The target is the putative damage-inducible protein DinB from Paenibacillus.

Target sequence: MNHIIRIFDHMYWANTKIVHSLQAIEGDIEKLLRLFAHVLSAEKVWLTRINGKDASMISIWPDDFSLEECENIVQENNAGFMHYFKQHTDADLLNVISYRNSKGEGFNTTVYDILTQVSLHGSYHRGQLAALLRKEGIEPINTDYITFVRQLDDVGTNE

Starting antibody Fv, numbered sequentially along each chain: VH: EVQLVESGGGLVQPGRSLRLSCAASGFDFIVYYMHWVRQVPGKGLEWVSGIDPLSTSTGYVKSVKGRFTISRDNAKNSLYLQMNSLRAEDTALYYCVKQPLPISVGNPFDSWGQGTLVTVSS VL: DIQMTQSPSTLSASVGDRVTITCRASQSVDDYLAWYQQKPGKAPKFLIYKASNLARGTPSRFSGSGDGTEFSLTISSLQPDDFATYYCLESYSLPYTFGQGTKVEIK

Predicted starting complex, target first:
């Protein structure tokens, strides 16, 4: 559990960095925003599924989110995942979630693999956001996991 | 080196307003939860208010809710506390405080400013 | 809101003494409890996090224990630098709540 929680602390940190980068852009951010909204919507879909709820009403590719809406969702998704981790144990990571994809195909996936997918999917698309920013002549903000680790506060040592 | 420098304190009459500022440096301000804590001279500590990195969630102690507003300007690495309708019991030294990463660990305040004194007296 | 009650309010002790300060929560705060040391005219200094872990720079004579509703801070052999006021703080849920403080004085 502790390793997965660390990965999701990185996800929140990385998504916060993306919001800050988008806030600094003067002009049209519609392509960047649509991709970022996809990242956040995918997080919400998987969070809804691991909580045993129906995600079929959630658009995976919303095309009209504002940056303010994305800001709220970054916080809401983080709160939702942190609440999930507080309510569950390491054994619960082995629980199998049954769901259907957008084509109606049924799948059975462990919570552990779902959480891993959420993290990897976010990192994949944040890489795409960085590429788009560079094409626009904007220096992309670094969201690598190792950069996050280097910024962690070491509030104590036992040795 | 983490530094938190408060300003904007002073002597004011009851019912008036003050705006406190906190200039942050030495850490990546935009990803941190930030808070205000106050201390009446010679007495204990009280958490006053807190704000998330994106300003989407704020919290207040009951005695200041509706009168105080916490805000931040991530471009200026600055935290603010707008204090309206000040009362004698708001007299305190006000500290700007940083909540450490990772947020999930839930450790409260690892870095404190020097404080700025607010005195509410007629 | 969670209420935090510290005891004693004041403690007189000599260098070399073992001292213990207690903190009680009105409801469980799990292990989300910190301890701070404050000297006159200075900001509080972070001593202990997660009930029992020493913060960076905290001398090994300090120790914390407890979970749920009852916590303690112990100084195994009091040093001259340890005469100060000590606060507990719960960080389980907003609003965060400090204990009222324990002043440790020279006997």
């Amino acid at each position: 559990m502790n390793h997965i929680i660390r990965i999701f602390d990185h996800m929140y940190w990385a998504n916060t960095k993306i919001v800050h980068s988008l806030q600094a852009i003067e002009g049209d951010i519609e392509k960047l925003l649509r991709l970022f909204a996809h990242v956040l919507s995918a997080e919400k879909v998987w969070l809804t599924r691991i909580n045993g709820k129906d995600a079929s009403m959630i658009s995976i590719w919303p095309d009209d989110f504002s940056l303010e809406e994305c800001e709220n969702i970054v916080q809401e998704n983080n709160a939702g995942f942190m609440h999930y981790f507080k309510q569950h144990t390491d054994a619960d990571l082995l629980n199998v979630i049954s769901y259907r994809n957008s084509k109606g195909e049924g799948f059975n996936t462990t919570v552990y693999d779902i959480l891993t997918q959420v993290s990897l999917h976010g990192s994949y698309h944040r890489g795409q956001l960085a590429a788009l920013l560079r094409k626009e002549g904007i220096e992309p903000i670094n969201t690598d996991y190792i950069t996050f680790v280097r910024q962690l506060d070491d509030v104590g040592t036992n040795e | 080196e983490v530094q938190l420098v408060e300003s904007g304190g002073g002597l004011v009459q009851p019912g008036r307003s003050l705006r406190l500022s906190c200039a942050a440096s030495g850490f990546d301000f935009i990803v941190y939860y930030m808070h205000w804590v106050r201390q009446v001279p010679g007495k204990g500590l009280e958490w006053v208010s807190g704000i998330d990195p994106l300003s989407t969630s704020t919290g207040y102690v009951k005695s200041v809710k509706g009168r105080f507003t916490i805000s931040r300007d991530n471009a200026k690495n600055s935290l603010y506390l707008q204090m309206n309708s000040l009362r004698a019991e708001d007299t305190a030294l006000y500290y700007c405080v940083k909540q450490p990463l990772p947020i999930s660990v839930g450790n409260p305040f690892d870095s404190w400013g020097q404080g700025t004194l607010v005195t509410v007296s007629s | 809101d969670i209420q935090m009650t510290q005891s004693p309010s004041t403690l007189s002790a000599s260098v070399g003494d073992r001292v213990t300060i207690t903190c009680r929560a009105s409801q469980s705060v799990d292990d989300y409890l910190a301890w701070y040391q404050q000297k006159p005219g200075k900001a509080p200094k972070f001593l202990i996090y997660k009930a029992s872990n020493l913060a960076r720079g905290t001398p090994s004579r300090f120790s914390g224990s407890g979970d749920g509703t009852e916590f303690s801070l112990t100084i195994s052999s009091l040093q001259p630098d340890d005469f100060a006021t000590y606060y507990c703080l719960e960080s389980y849920s907003l609003p965060y709540t400090f204990g009222q403080g324990t002043k440790v004085e020279i006997k």

Every structure and outcome here is a computed prediction, and no binding has been measured.

The first mutant combines heavy L101I and P102A in CDR-H3, where L101 hydrogen-bonds to target D153 and P102 rests against target D9 and L152. Computed binding goes up, making this the current lead. I101 packs on target D9, Y12 and W13, A102 makes little contact, and heavy I103 gains a backbone hydrogen bond to target D9. Removing the rigid proline may let the loop settle against this helix, although the two mutations are not separated here.

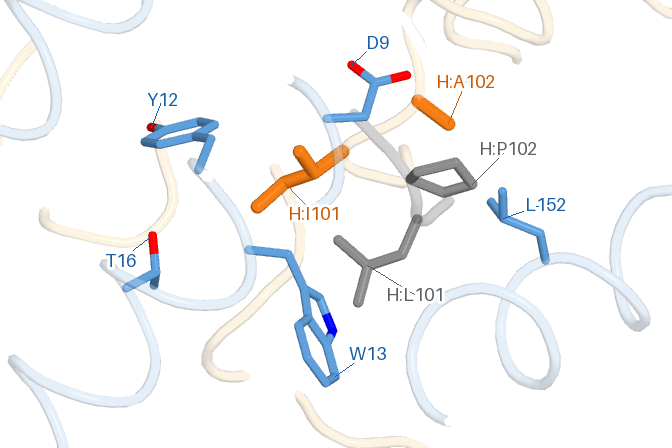
Heavy L101I and P102A near target D9, Y12, W13 and L152, with old side chains in gray (laid onto the new pose), new ones in orange and target residues in blue. Dashes in these pictures mark polar contacts in a single prediction; the text counts only contacts that most of the models share.

Heavy V31G and light Y92L replace a CDR-H1 valine lying on target W13, T16 and K17 and a CDR-L3 tyrosine that packs and hydrogen-bonds with target K86. The result is a predicted loss. G31 only grazes target W13, and L92 hardly reaches target K86. Both sites give up packing, so either could be responsible.

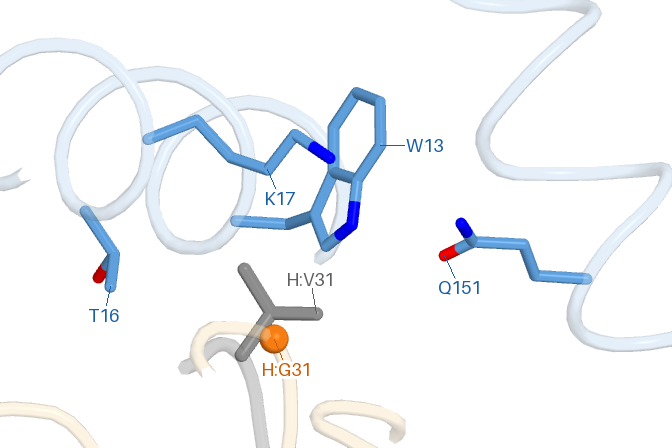
Heavy V31G beside target W13, T16, K17 and Q151.

Light L54S changes a CDR-L2 residue with no stable target contact. Computed binding is essentially unchanged, and the mutation is not kept. The serine just brushes target G156, consistent with a peripheral position.

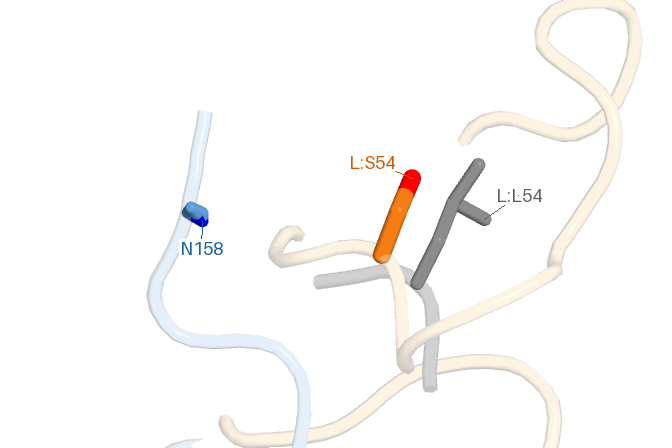
Light L54S with target N158.

Heavy P53Y, at a CDR-H2 proline that sits on target Y12, is paired with light L54N at the same peripheral position. By the model, this mutant is much less likely to bind. Y53 touches target Y12 and T16, but neighbouring heavy L54 loses target T16 and V74. Light N54 makes no lasting contact and serine was tolerated there, so the likelier cause is the bulky tyrosine displacing CDR-H2.

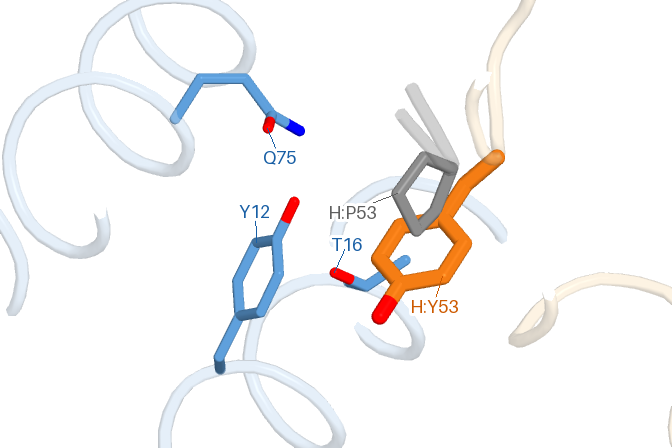
Heavy P53Y with target Y12, T16 and Q75.

Heavy I103N and S104L alter CDR-H3, where I103 packs on target I5 and M82 and S104 hydrogen-bonds to target R6 and D9. Computed binding goes down. N103 bonds to target D9 but leaves I5, while L104 lies against target N2 and R6 without the serine's hydrogen bonds. Reversing the nonpolar and polar order of this pair probably mismatches the helix surface.

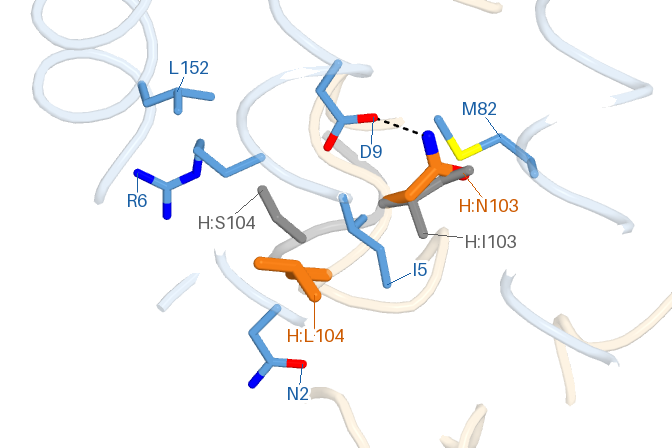
Heavy I103N and S104L among target N2, I5, R6, D9, M82 and L152.

Heavy D110N removes a charge from a CDR-H3 residue that only skims target V155. This brings a predicted gain, and the mutant becomes the current lead. N110 forms a hydrogen bond to target D154. A neutral amide may sit more comfortably than a carboxylate beside the acidic target D153 and D154, though that reading is tentative.

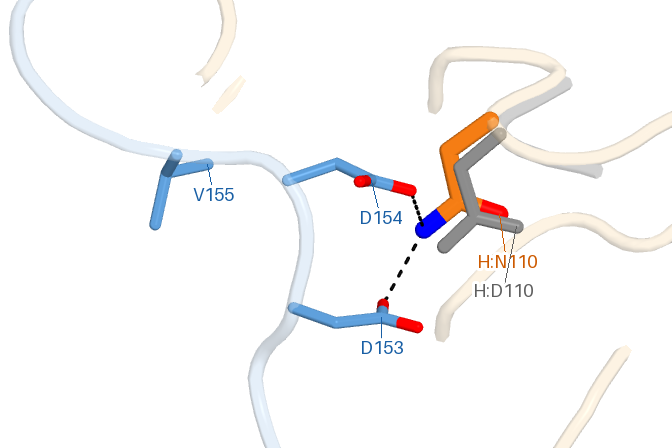
Heavy D110N near target D153, D154 and V155.

Light Y32F takes the hydroxyl from a CDR-L1 tyrosine resting on target K86. The model sees no real difference, and the current lead stands. F32 keeps the same contact, suggesting that the ring supplies it and the hydroxyl is dispensable.

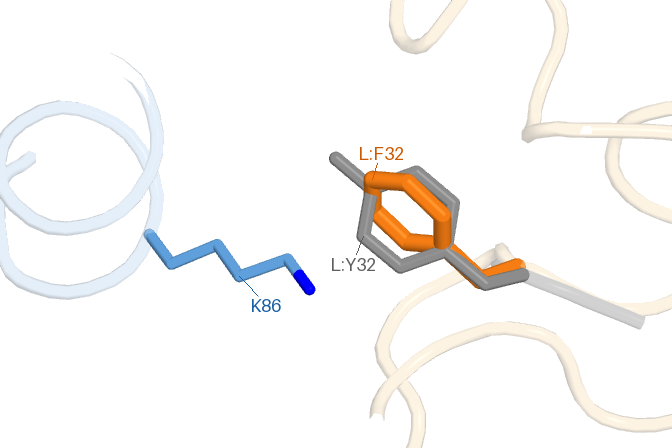
Light Y32F next to target K86.

Heavy I101L and N110D restore two starting residues, replacing the isoleucine on target D9, Y12 and W13 and the asparagine bonded to target D154. Computed binding stays about level, and neither reversion is adopted. L101 retains only target Y12, and D110 loses the hydrogen bond. The contacts do not explain this tolerance, which tempers the case for I101 and N110. Since this mutant differs from the start only by heavy P102A, the alanine may account for much of the first gain.

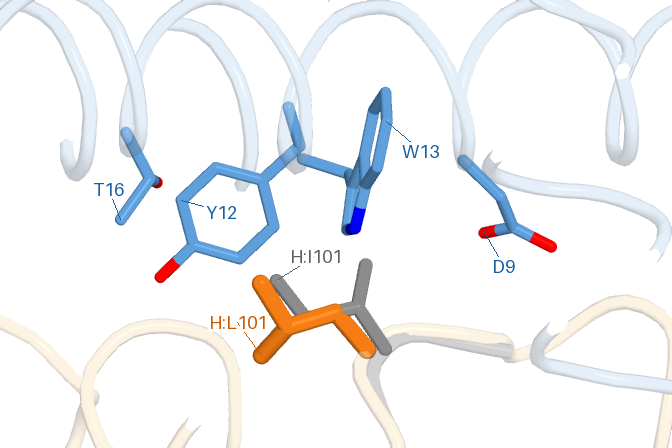
Heavy I101L with target D9, Y12, W13 and T16.

Heavy Y33I and S57Y change a CDR-H1 tyrosine packed on target Y12 and a CDR-H2 serine touching target Q75. This mutant is less likely to bind, by the model. Y57 still meets target Q75, but I33 has no steady contact, and heavy P53 also comes away from target Y12. Weaker packing around that target ring is a plausible cause, although Y57 may contribute.

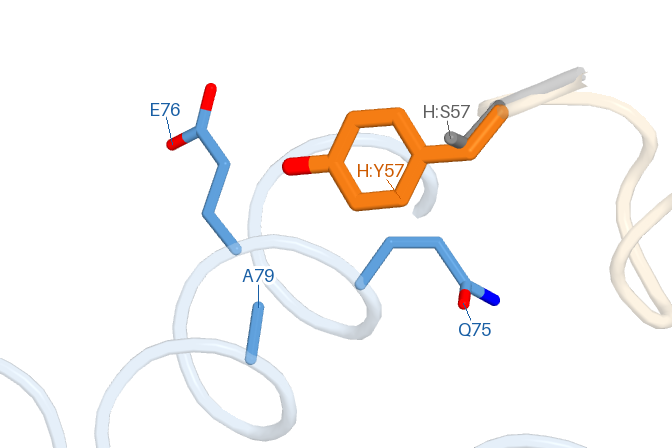
Heavy S57Y beside target Q75, E76 and A79.

Heavy Y33D and light Y32I replace the tyrosines that contact target Y12 and K86, respectively. A predicted loss follows. Neither new residue holds a contact, and heavy P53 again leaves target Y12. The shared pattern suggests that heavy position 33 needs the reach of its ring, but neither replacement there is tested alone.

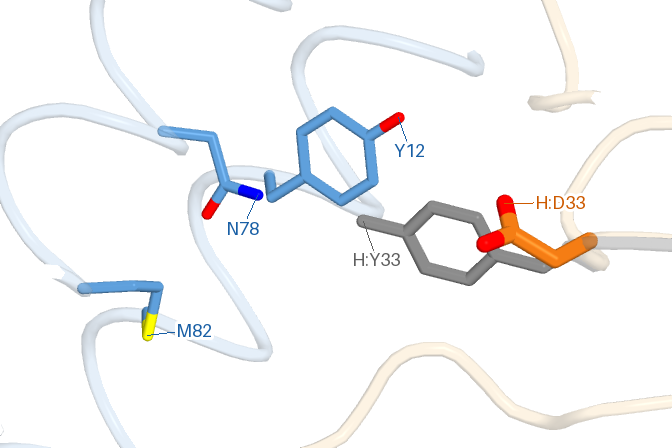
Heavy Y33D with target Y12, N78 and M82.

Heavy I101F and A102T enlarge the isoleucine on target D9, Y12 and W13 and the alanine that lightly touches target D9 and L152. Computed binding goes down sharply. F101 keeps only target Y12, T102 presses on target D9, F148 and L152, and heavy S104 loses its contacts with target N2 and I5. Leucine at 101 also kept only Y12 without a penalty, so the added bulk more likely harms by pushing the loop out of place.

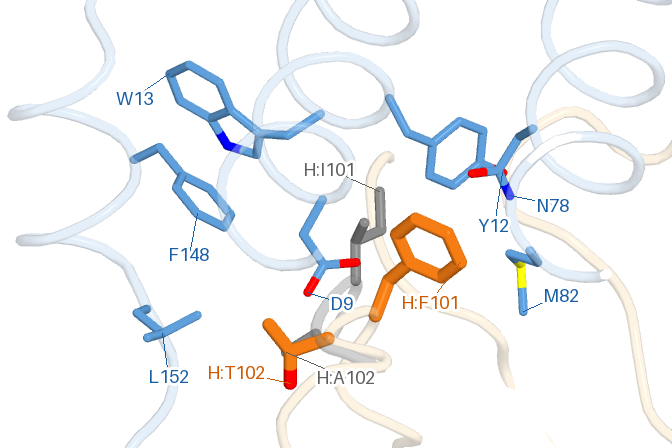
Heavy I101F and A102T among target D9, Y12, W13, F148 and L152.

Light Y49T shortens a framework residue that packs on target V155. There is neither a predicted gain nor a loss, and the tyrosine stays. T49 scarcely touches target V155 and G156, while light L54 gains a backbone hydrogen bond to target T157. The target's tail may be flexible enough to trade one contact for another.

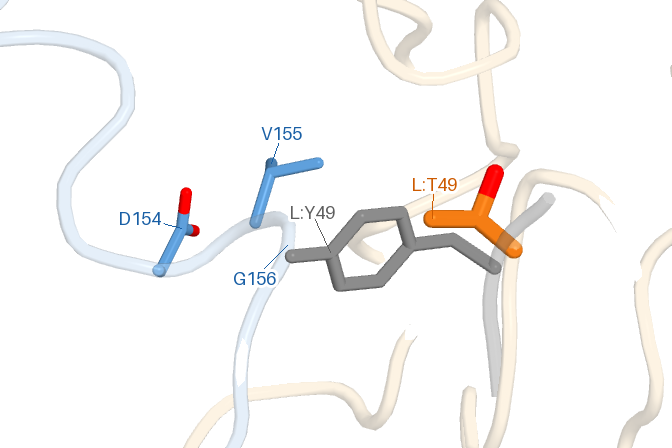
Light Y49T near target D154, V155 and G156.

Heavy T56K and light A55R replace a CDR-H2 threonine lying on target E71, N72 and Q75 and a CDR-L2 alanine in marginal contact with target G156. The model finds this mutant more likely to bind, and it becomes the current lead. K56 keeps the packing and adds a salt bridge to target E71 and a hydrogen bond to target N72. R55 bonds to the backbone of target V155 and packs on G156, while heavy N110 loses its bond to target D154. Long, positive side chains plausibly suit both acidic regions, but their separate shares are unknown.

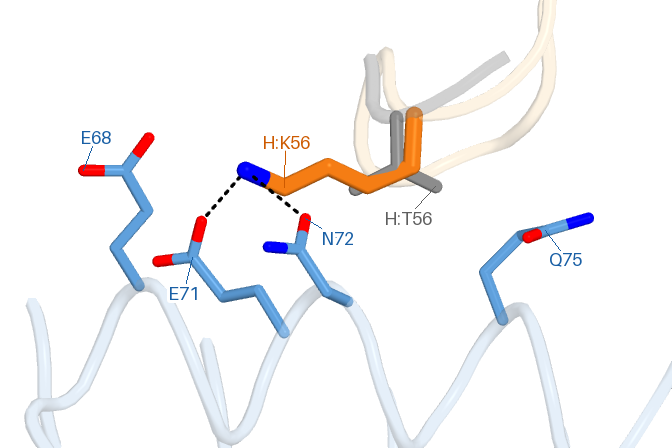
Heavy T56K with target E68, E71, N72 and Q75.

Heavy D52H and light Y49M change a CDR-H2 aspartate now hydrogen-bonded to target Y12 and the framework tyrosine now bonded to the backbone of target T157. The predicted loss is large. The pose shifts: H52 still bonds to target Y12, but heavy Y33 and P53 lose that ring, and M49 moves to target D153 and D154. Histidine may crowd the site around target Y12. Light position 49 tolerated threonine earlier, but its contacts have since changed, so methionine cannot be excluded as a cause.

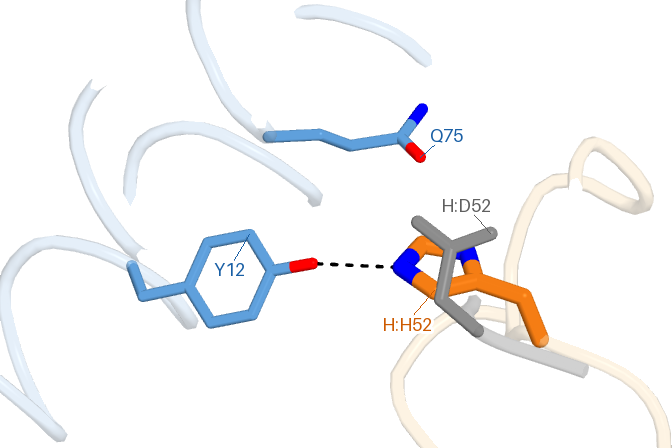
Heavy D52H beside target Y12 and Q75.

The best design overall carries heavy T56K, L101I, P102A and D110N with light A55R. By the model it is far more likely to bind than the start, and its interface is predicted with confidence.

Final sequence: VH: EVQLVESGGGLVQPGRSLRLSCAASGFDFIVYYMHWVRQVPGKGLEWVSGIDPLSKSTGYVKSVKGRFTISRDNAKNSLYLQMNSLRAEDTALYYCVKQPIAISVGNPFNSWGQGTLVTVSS VL: DIQMTQSPSTLSASVGDRVTITCRASQSVDDYLAWYQQKPGKAPKFLIYKASNLRRGTPSRFSGSGDGTEFSLTISSLQPDDFATYYCLESYSLPYTFGQGTKVEIK

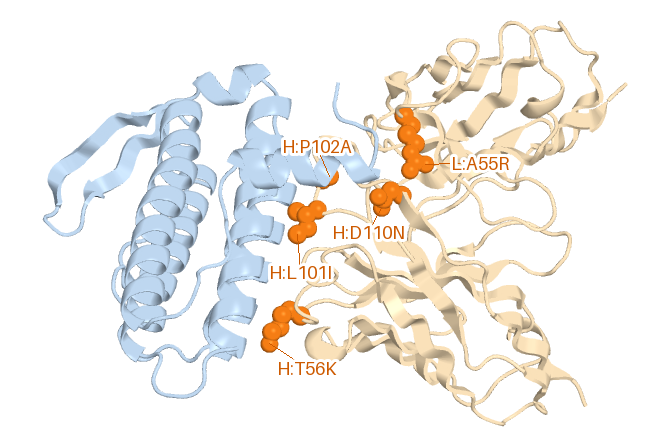
The final complex, with the target in pale blue, the binder in pale orange and side chains that differ from the start as orange spheres.

The predictions favor close packing on the target helix that bears D9, Y12, W13 and T16. Target Y12 appears central, surrounded by an aromatic ring at heavy 33, a small hydrogen-bonding aspartate at heavy 52, a compact proline at heavy 53 and isoleucine or leucine at heavy 101. Aliphatic side chains at heavy 31 and 54 extend this patch. CDR-H3 fares best with a small residue at heavy 102, a nonpolar one at 103 against target I5 and M82, and a small polar one at 104 for target R6 and D9.

At the edges, the model favors positive side chains at heavy 56 near target E71 and at light 55 beside the acidic tail, where heavy K98 and light R56 form salt bridges. Neutral asparagine at heavy 110 is a less certain preference. Aromatic rings at light 32 and 92 cover target K86, while light 54 appears permissive.

The predictions argue most strongly against added bulk at heavy 52, 53, 101 and 102, and also against stripping away the packing on target Y12, W13 and K86. These cautions come from paired mutations, so they apply more firmly to regions than to single residues.